The surface covered by this binder is a patchwork of short helices and loops on a Knr4/Smi1-like domain-containing protein from Streptomyces. A tryptophan and several leucines give it a greasy character, with acidic side chains and exposed backbone close by.

Target sequence: MVSIVTHDGNRPTGLKHLLAEIETIKGCSVEPPNGESVAVAAHHQIPDDLRELHRLCARIRLHKGTHYPWSVSGPSDLVPAGPLLLTPEEAARASSESPLDPVNSCYVIARDSPDRVSGQWVVVDLHPERTGRCCLTAWDTFGLVDEMPIVATSVRQLLQWLLCLAGDNPMAHLPALGDAYDAIG

Starting minibinder: MLLDFYESNEDRAYEKAKFFIERLAKEHNLSEDDYDFLIKANEDAYEKGEKFHIDEAFDLVLSR

Structure prediction before any mutation:
């Protein structure tokens, strides 16, 4: 008996193979690793697959020339989401009233093309108990209960999901993984 | 974000969209007409109890 199916349901494709596949796809590109450090808070945890990803490459571009292109964060792009996606009032309330709120531990891991004035974002939660959880969000919905759909539970899974979108609207292809706030409250 | 006792998601989404419309309009030097369109679109969605979808609204304005 010989099986060709993968046995590892959590990691069916390694990051090196995924990056090599990405480089063969029109409109996709992978920047070489650049040795830059991430500015992640000391009490937050970078998941192993994100650490490996940044050893293999910097920024990844997906589906250039489509309606929904993506830029996946290299080390210098991995910045806290709160200062970008919260109003000043929200940021002040989040830090003082709700320290476990995902908005306090989320970092930008992907956004649609930087040439769009407004677009969609993917954030990755780096809280130790949630590290690697990725959510699709937007300027007007970041931090709102039931408006933070989980699209991946690891950065590797996120790359696979974004690649499979093939430039389609991510809202039409949400996986059934719940909302960031389901586990908090 | 966890809500306090007197705010709804709809109210918060409306205020967030209003804030980011103003910031992005300034950053990208949108015309007064484009800014007014976006502000009204957000108000109309809020009054109807519909999601505004700020990204789609900006795409529409910039394609006119």
């Amino acid at each position: 008996m010989v099986s060709i199916v993968t046995h590892d349901g959590n990691r069916p494709t390694g990051l090196k193979h995924l990056l090599a596949e990405i480089e063969t796809i029109k409109g996709c590109s992978v920047e070489p690793p650049n040795g830059e450090s991430v500015a992640v808070a000391a009490h937050h945890q970078i998941p192993d697959d994100l650490r490996e990803l940044h050893r293999l490459c910097a920024r990844i571009r997906l589906h250039k020339g489509t309606h929904y292109p993506w830029s996946v964060s290299g080390p210098s792009d991995l910045v806290p989401a709160g200062p970008l996606l919260l109003t000043p009032e929200e940021a002040a309330r989040a830090s003082s009233e709700s320290p476990l709120d995902p908005v306090n531990s989320c970092y930008v891991i992907a956004r649609d093309s930087p040439d769009r004035v407004s677009g969609q974002w993917v954030v990755v939660d780096l809280h130790p108990e949630r590290t690697g959880r990725c959510c699709l969000t937007a300027w007007d919905t970041f931090g709102l209960v039931d408006e933070m759909p989980i699209v991946a539970t690891s950065v590797r899974q996120l790359l696979q999901w974004l690649l499979c979108l093939a430039g389609d609207n991510p809202m039409a292809h949400l996986p059934a993984l719940g909302d960031a706030y389901d586990a908090i409250g | 974000m966890l809500l306090d006792f007197y705010e709804s998601n709809e109210d918060r989404a409306y205020e967030k969209a209003k804030f980011f419309i103003e910031r992005l309009a300034k950053e990208h030097n949108l015309s007064e007409d484009d800014y007014d369109f976006l502000i009204k679109a957000n108000e109309d969605a809020y009054e109807k109890g519909e999601k505004f979808h700020i990204d789609e609204a900006f795409d529409l304005v910039l394609s006119r």

Every structure and outcome here is a computed view of the interface, not a laboratory measurement. The binder runs from residue 1 to 64, and all the target residues mentioned are numbered above 80. Each variant is built on and compared with the current lead, which at first is the starting design.

What does Met1Ser + Glu32Gln do to complex formation? The binder's Met1 nestles among target residues Glu90, Ala94, Asp101, Val103 and Gly143, while Glu32, in helix 2, makes no lasting contact.

Prediction: Complex formation is strongly disfavoured. Ser1 only grazes Val145, Gln32 stays out of the interface, and the binder shifts. Losing methionine's long nonpolar side chain is the likelier cause, though the two substitutions are not tested separately.

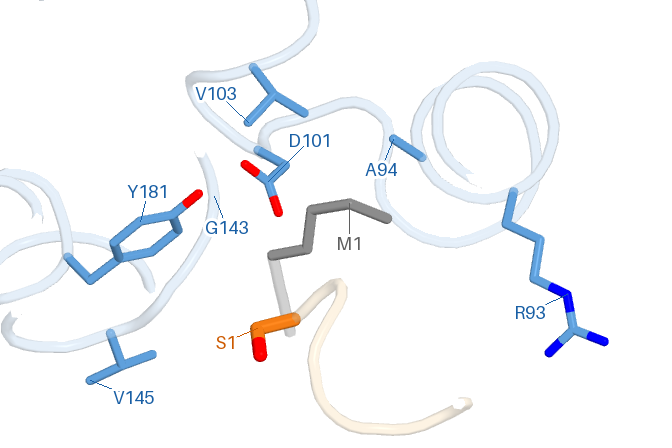
Met1Ser, with the old side chain in gray, the new one in orange and target residues in blue, including Ala94, Asp101, Val103 and Val145. Dashes in these pictures mark polar contacts in a single prediction; the text counts only contacts that most of the models share.

Would Glu7Tyr + Leu62Lys hurt the binder's grip? Glu7 sits in the opening loop without a steady partner, and Leu62, in helix 3, rests against the target's Val117.

Prediction: Yes, binding is expected to weaken. Neither new side chain engages the target, and the pose moves. Trading a hydrophobic contact for a charged lysine may account for it.

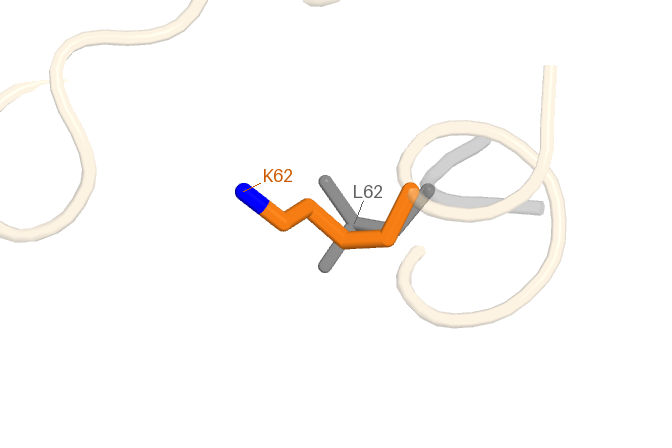
Leu62Lys, with the old binder overlaid on the new pose and no target residue near enough to draw.

Does Leu24Tyr + Asp55Tyr retain, exceed or fall short of the current lead's binding? Leu24, in helix 1, touches the target's Trp139. Asp55, in helix 3, lies against Gly119 and Gln120 and hydrogen bonds to the latter.

Prediction: It exceeds it, and both substitutions are carried forward. Tyr24 reaches Val117 as well as Trp139, while Tyr55 gives up the hydrogen bond and spreads across Ser118, Gly119 and Gln120. The binder's Phe58 moves onto Trp139. Broad rings plausibly cover these loops better, though either tyrosine could be responsible.

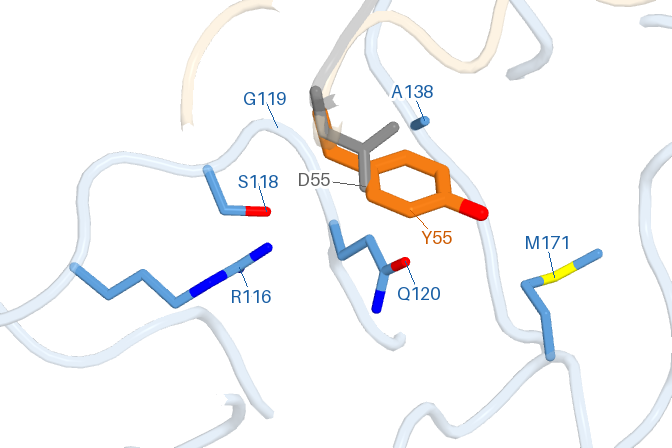
Asp55Tyr beside target residues including Ser118, Gly119, Gln120, Ala138 and Met171.

Is complex formation favoured or disfavoured by Asp4Ser + Arg23Met? Asp4 has no regular partner, and Arg23, in helix 1, now only brushes the target's Pro83, Leu84 and Trp139.

Prediction: Favoured, so this variant becomes the current lead. Met23 settles against Trp139, Ser4 skims Gly143, Leu144 and Val145, and the binder's Leu2 gains packing against Asp101 and Tyr181. Methionine may suit the greasy patch better than arginine, and removing an aspartate near an acidic surface could also help.

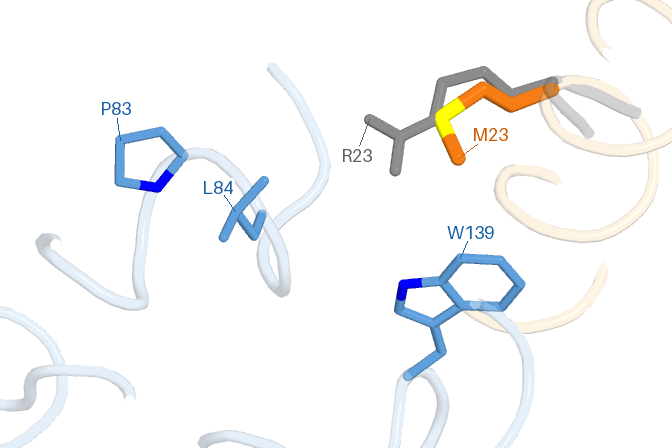
Arg23Met with the target's Pro83, Leu84 and Trp139.

True or false: would Lys51Gly + Tyr55Asn outperform the current lead? Lys51, in the loop before helix 3, forms a salt bridge with the target's Glu147. Tyr55 now covers Gly119, Gln120, Ala138 and Met171.

Prediction: False, it would underperform badly. Gly51 loses the salt bridge, and in a shifted pose Asn55 turns to Arg116 and Ser118. Its hydrogen bond to Ser118 seems a poor exchange for a charge pair and a broad ring.

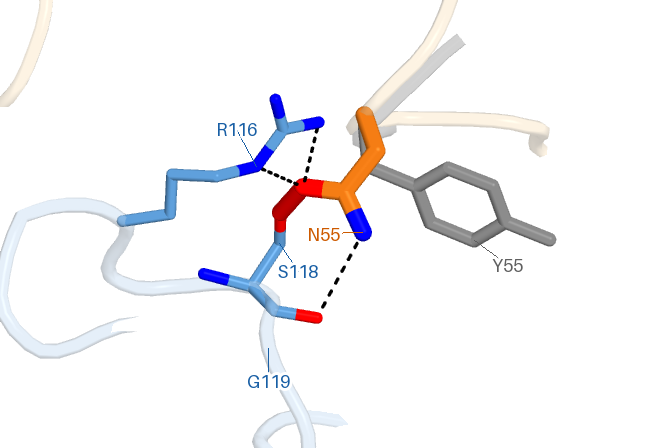
Tyr55Asn near the target's Arg116, Ser118 and Gly119, with the old binder overlaid on the new pose.

Should we expect Phe20Tyr + Tyr55His to boost binding? Phe20, in helix 1, sits among the target's Leu84, Leu85, Leu86 and Trp139, and Tyr55 spans the patch around Gln120.

Prediction: No, expect a steep decline. Tyr20 keeps Trp139 and hydrogen bonds to the Val117 backbone but leaves the leucines, while His55 merely grazes Asp140. The hydroxyl may be unwelcome among leucines, although the lost packing at position 55 could matter as much.

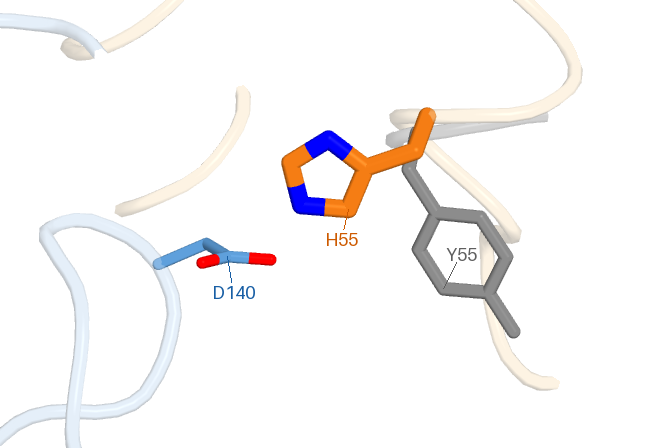
Tyr55His and the target's Asp140, with the old binder superimposed on the new pose.

How does Asn9Glu + Phe58Ile affect complex formation? Asn9, in helix 1, touches the target's Leu144 and hydrogen bonds to the Val145 backbone. Phe58, in helix 3, leans on Ser118 and Trp139.

Prediction: Formation is heavily disfavoured. The binder shifts, and neither new residue holds a contact. Glutamate cannot donate a hydrogen bond as asparagine can, and isoleucine lacks the ring's reach, so both may contribute.

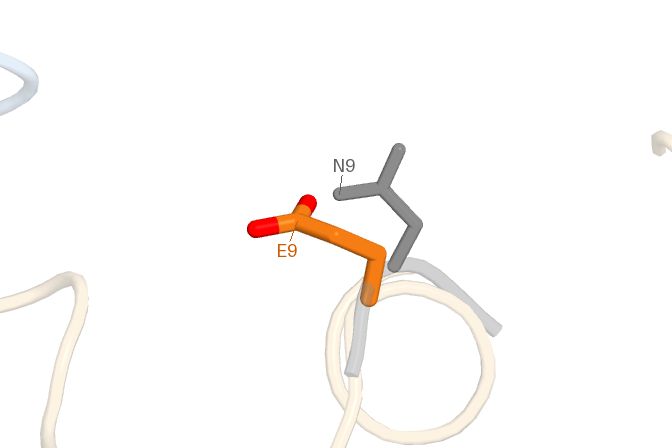
Asn9Glu, with the old binder laid over the new pose and no target residue within drawing range.

Would Lys51Tyr + Phe58Tyr loosen the binder's hold? Lys51 pairs with the target's Glu147, and Phe58 meets Ser118 and Trp139.

Prediction: Yes, modelled binding is much weaker. Tyr51 still touches Glu147 but cannot form a salt bridge, and Tyr58 keeps Ser118 while losing Trp139. The binder's Phe20 also parts from Leu84. This suggests that the charge pair, the tryptophan contact or both are worth more than simply filling the space.

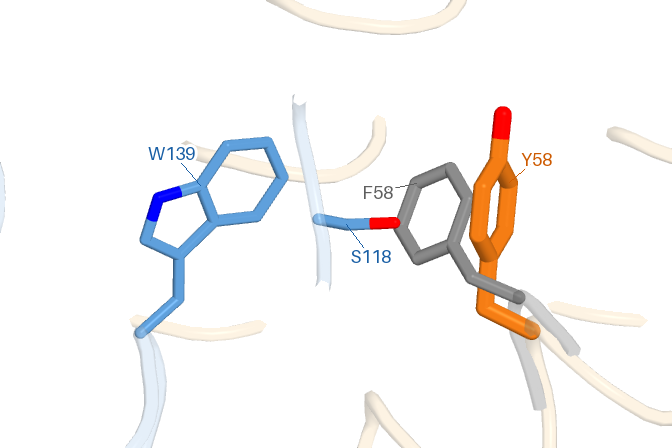
Phe58Tyr with the target's Ser118 and Trp139.

Does Leu2Phe + Asn9His match, beat or trail the current lead? Leu2 lies against the target's Asp101, Tyr181 and Ile184, while Asn9 contacts Leu144 and the Val145 backbone.

Prediction: It trails by a wide margin. The pose shifts and Phe2 relocates to Glu90 and Ala94. His9 keeps Leu144 but loses the hydrogen bond, and the binder's Leu3 leaves Arg93 and Ala94. The bulkier side chains probably disturb how the N-terminal segment fits.

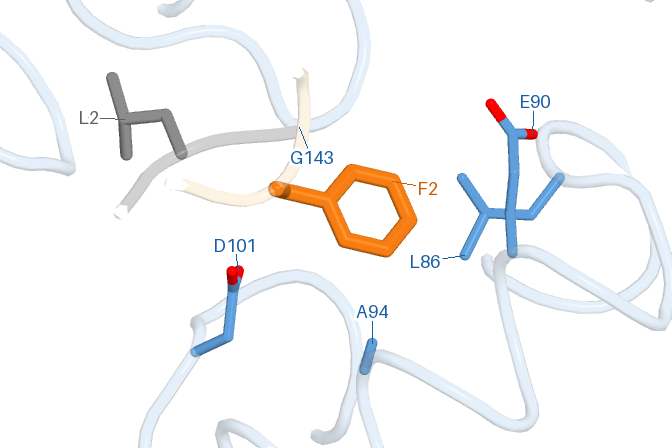
Leu2Phe among target residues including Glu90, Ala94 and Asp101, with the old binder overlaid on the new pose.

Does Arg12Phe + His53Asp favour or disfavour the complex? Arg12, in helix 1, forms a salt bridge with the target's Glu90, hydrogen bonds to the Gly143 backbone and touches Leu144. The backbone of loop residue His53 bonds to Asp140.

Prediction: It disfavours it. The binder adopts a different pose, with Phe12 keeping only Leu144 and Asp53 finding no partner. Removing a positive charge and adding a negative one likely suits this acidic region poorly.

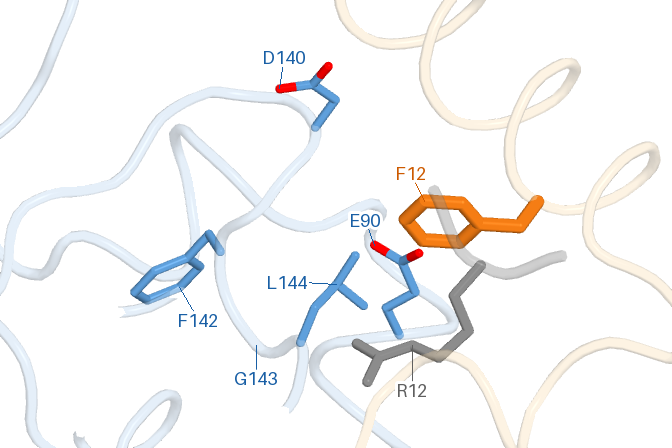
Arg12Phe with target residues including Glu90, Gly143 and Leu144.

True or false: would Phe20Asn + Phe58Gln bind better than the current lead? Both phenylalanines touch the target's Trp139, with Phe20 also meeting Leu84 through Leu86 and Phe58 meeting Ser118.

Prediction: False, it would do far worse. No reliable arrangement of the complex emerges, so new contacts cannot be described. Replacing two rings with polar amides presumably strips away much of the hydrophobic centre.

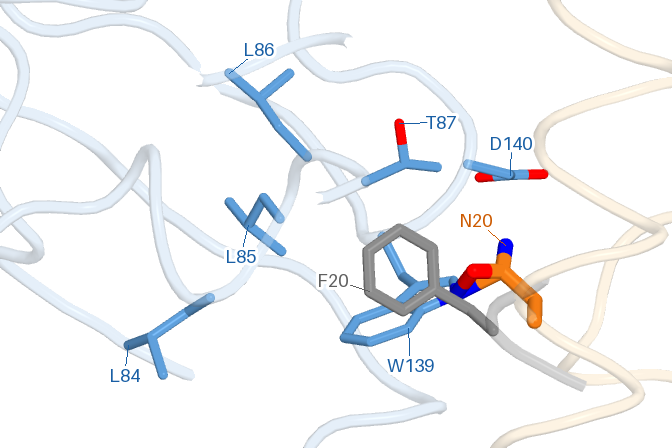
Phe20Asn with target residues including Leu84, Leu85, Leu86 and Trp139.

Is a boost likely from Phe52Thr + Ile54Val? Loop residue Phe52 only skims the target's Asp140. Ile54, in helix 3, presses on Trp139 and Asp140 and bonds to the latter through its backbone.

Prediction: No, expect a sharp drop. Neither replacement keeps a steady contact, and the binder's distant Leu2 loses its packing too. Valine may be just too short, or Phe52 may help support the binder's own fold.

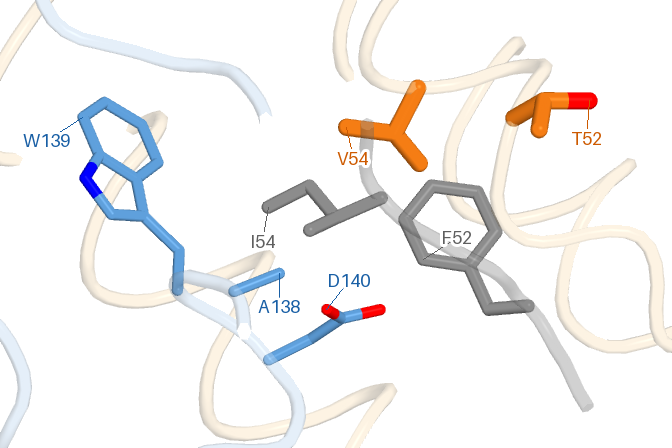
Phe52Thr + Ile54Val beside the target's Ala138, Trp139 and Asp140.

What happens to complex formation with Phe19His + Leu62Asp? Phe19, in helix 1, rests on the target's Thr87 and Pro88, while Leu62 now makes only glancing contact with Ser118.

Prediction: It is strongly disfavoured. His19 keeps both partners and Asp62 has none, but the binder shifts and Leu2 is dislodged. The modest local changes do not readily explain so large an effect.

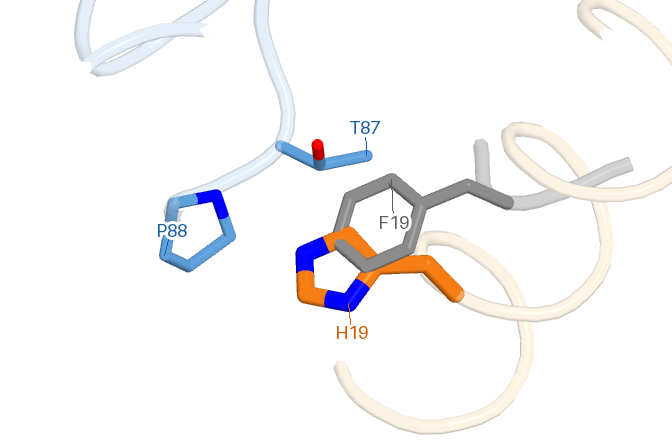
Phe19His with the target's Thr87 and Pro88.

Would Phe20Asp + His28Lys weaken the grip? Phe20 occupies the target's leucine and tryptophan cluster, and His28, late in helix 1, lightly touches Val117.

Prediction: Yes, severely. Asp20 retains only a faint contact with Trp139, Lys28 has no steady partner, and the pose moves. Burying a carboxylate among leucines is costly, which makes position 20 the main suspect.

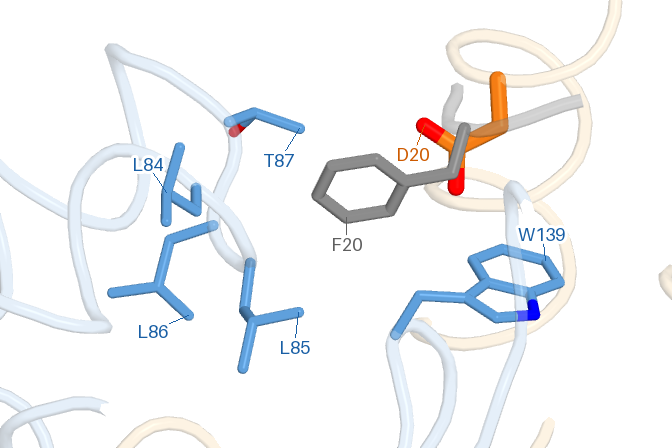
Phe20Asp with the target's Leu84 through Thr87 and Trp139.

Does Met1Ser + Tyr55Asp keep, surpass or fall below the current lead's binding? Met1 now offers just a backbone hydrogen bond to the target's Ser98, while Tyr55 lies over Gly119, Gln120, Ala138 and Met171.

Prediction: It falls far below. In a shifted pose, Ser1 bonds through its backbone to Asp101, and Asp55 forms a salt bridge with Arg116 and a hydrogen bond with Ser118. As with asparagine, new polar contacts apparently fail to replace tyrosine's packing, though Met1Ser may share the blame.

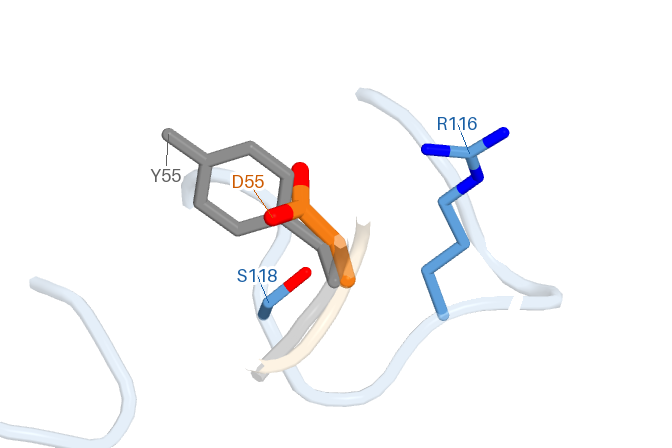
Tyr55Asp near the target's Arg116 and Ser118, with the old binder superimposed on the new pose.

Is the complex favoured or disfavoured by Lys16Asn + Phe20Ser? Lys16, in helix 1, pairs with the target's Glu90, hydrogen bonds to the backbones of Leu85 and Phe142, and touches Asp140 and Leu144. Phe20 fills the neighbouring hydrophobic cluster.

Prediction: Strongly disfavoured. The binder cannot be placed on the target with confidence. Two short polar side chains probably cannot stand in for lysine's reach and charge together with phenylalanine's ring.

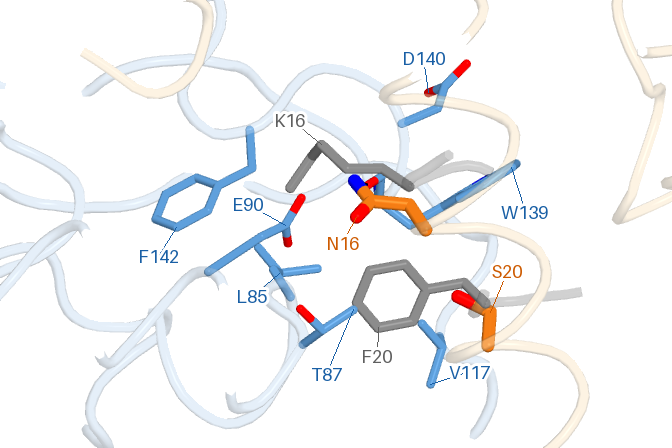
Lys16Asn + Phe20Ser with target residues including Leu85, Glu90, Trp139 and Phe142.

The best design overall carries Asp4Ser + Arg23Met + Leu24Tyr + Asp55Tyr. It is predicted to bind better than the starting design, and its interface is modelled with confidence.

Final sequence: MLLSFYESNEDRAYEKAKFFIEMYAKEHNLSEDDYDFLIKANEDAYEKGEKFHIYEAFDLVLSR

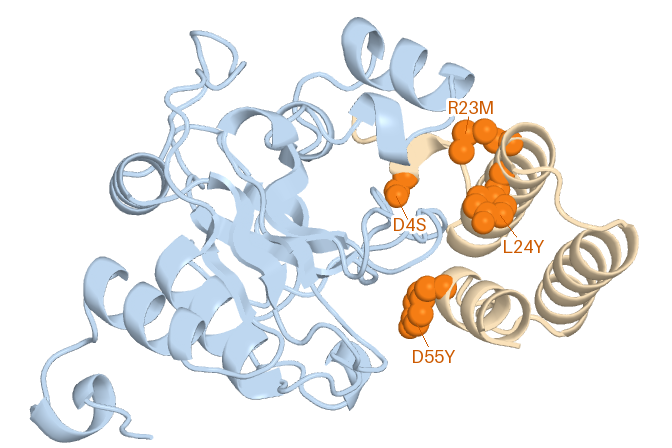
The whole final complex, with the target in pale blue, the binder in pale orange and the substituted side chains as orange spheres.

The predictions favour a binder that surrounds the target's Trp139 with hydrophobic and aromatic side chains: Phe20, Met23, Tyr24, Ile54 and Phe58. Phe20 also engages the adjacent leucines, Phe19 covers Thr87 and Pro88, and a broad tyrosine at position 55 lies across the patch around Gln120. At the N-terminus, Leu2 and Leu3 add a second area of nonpolar packing.

Around this centre, the predictions favour long, positively charged side chains, with Arg12 and Lys16 facing the target's Glu90 and Lys51 facing Glu147. Asn9 supplies a hydrogen bond to the target's backbone, and Asp59 pairs with Arg116. Because the substitutions come in pairs, individual roles remain inferences. Even so, the computed outcomes argue against shrinking the central residues or making them polar, adding hydroxyls to Phe20 or Phe58, removing the salt bridges to the target's glutamates, and shortening Met1 or enlarging Leu2.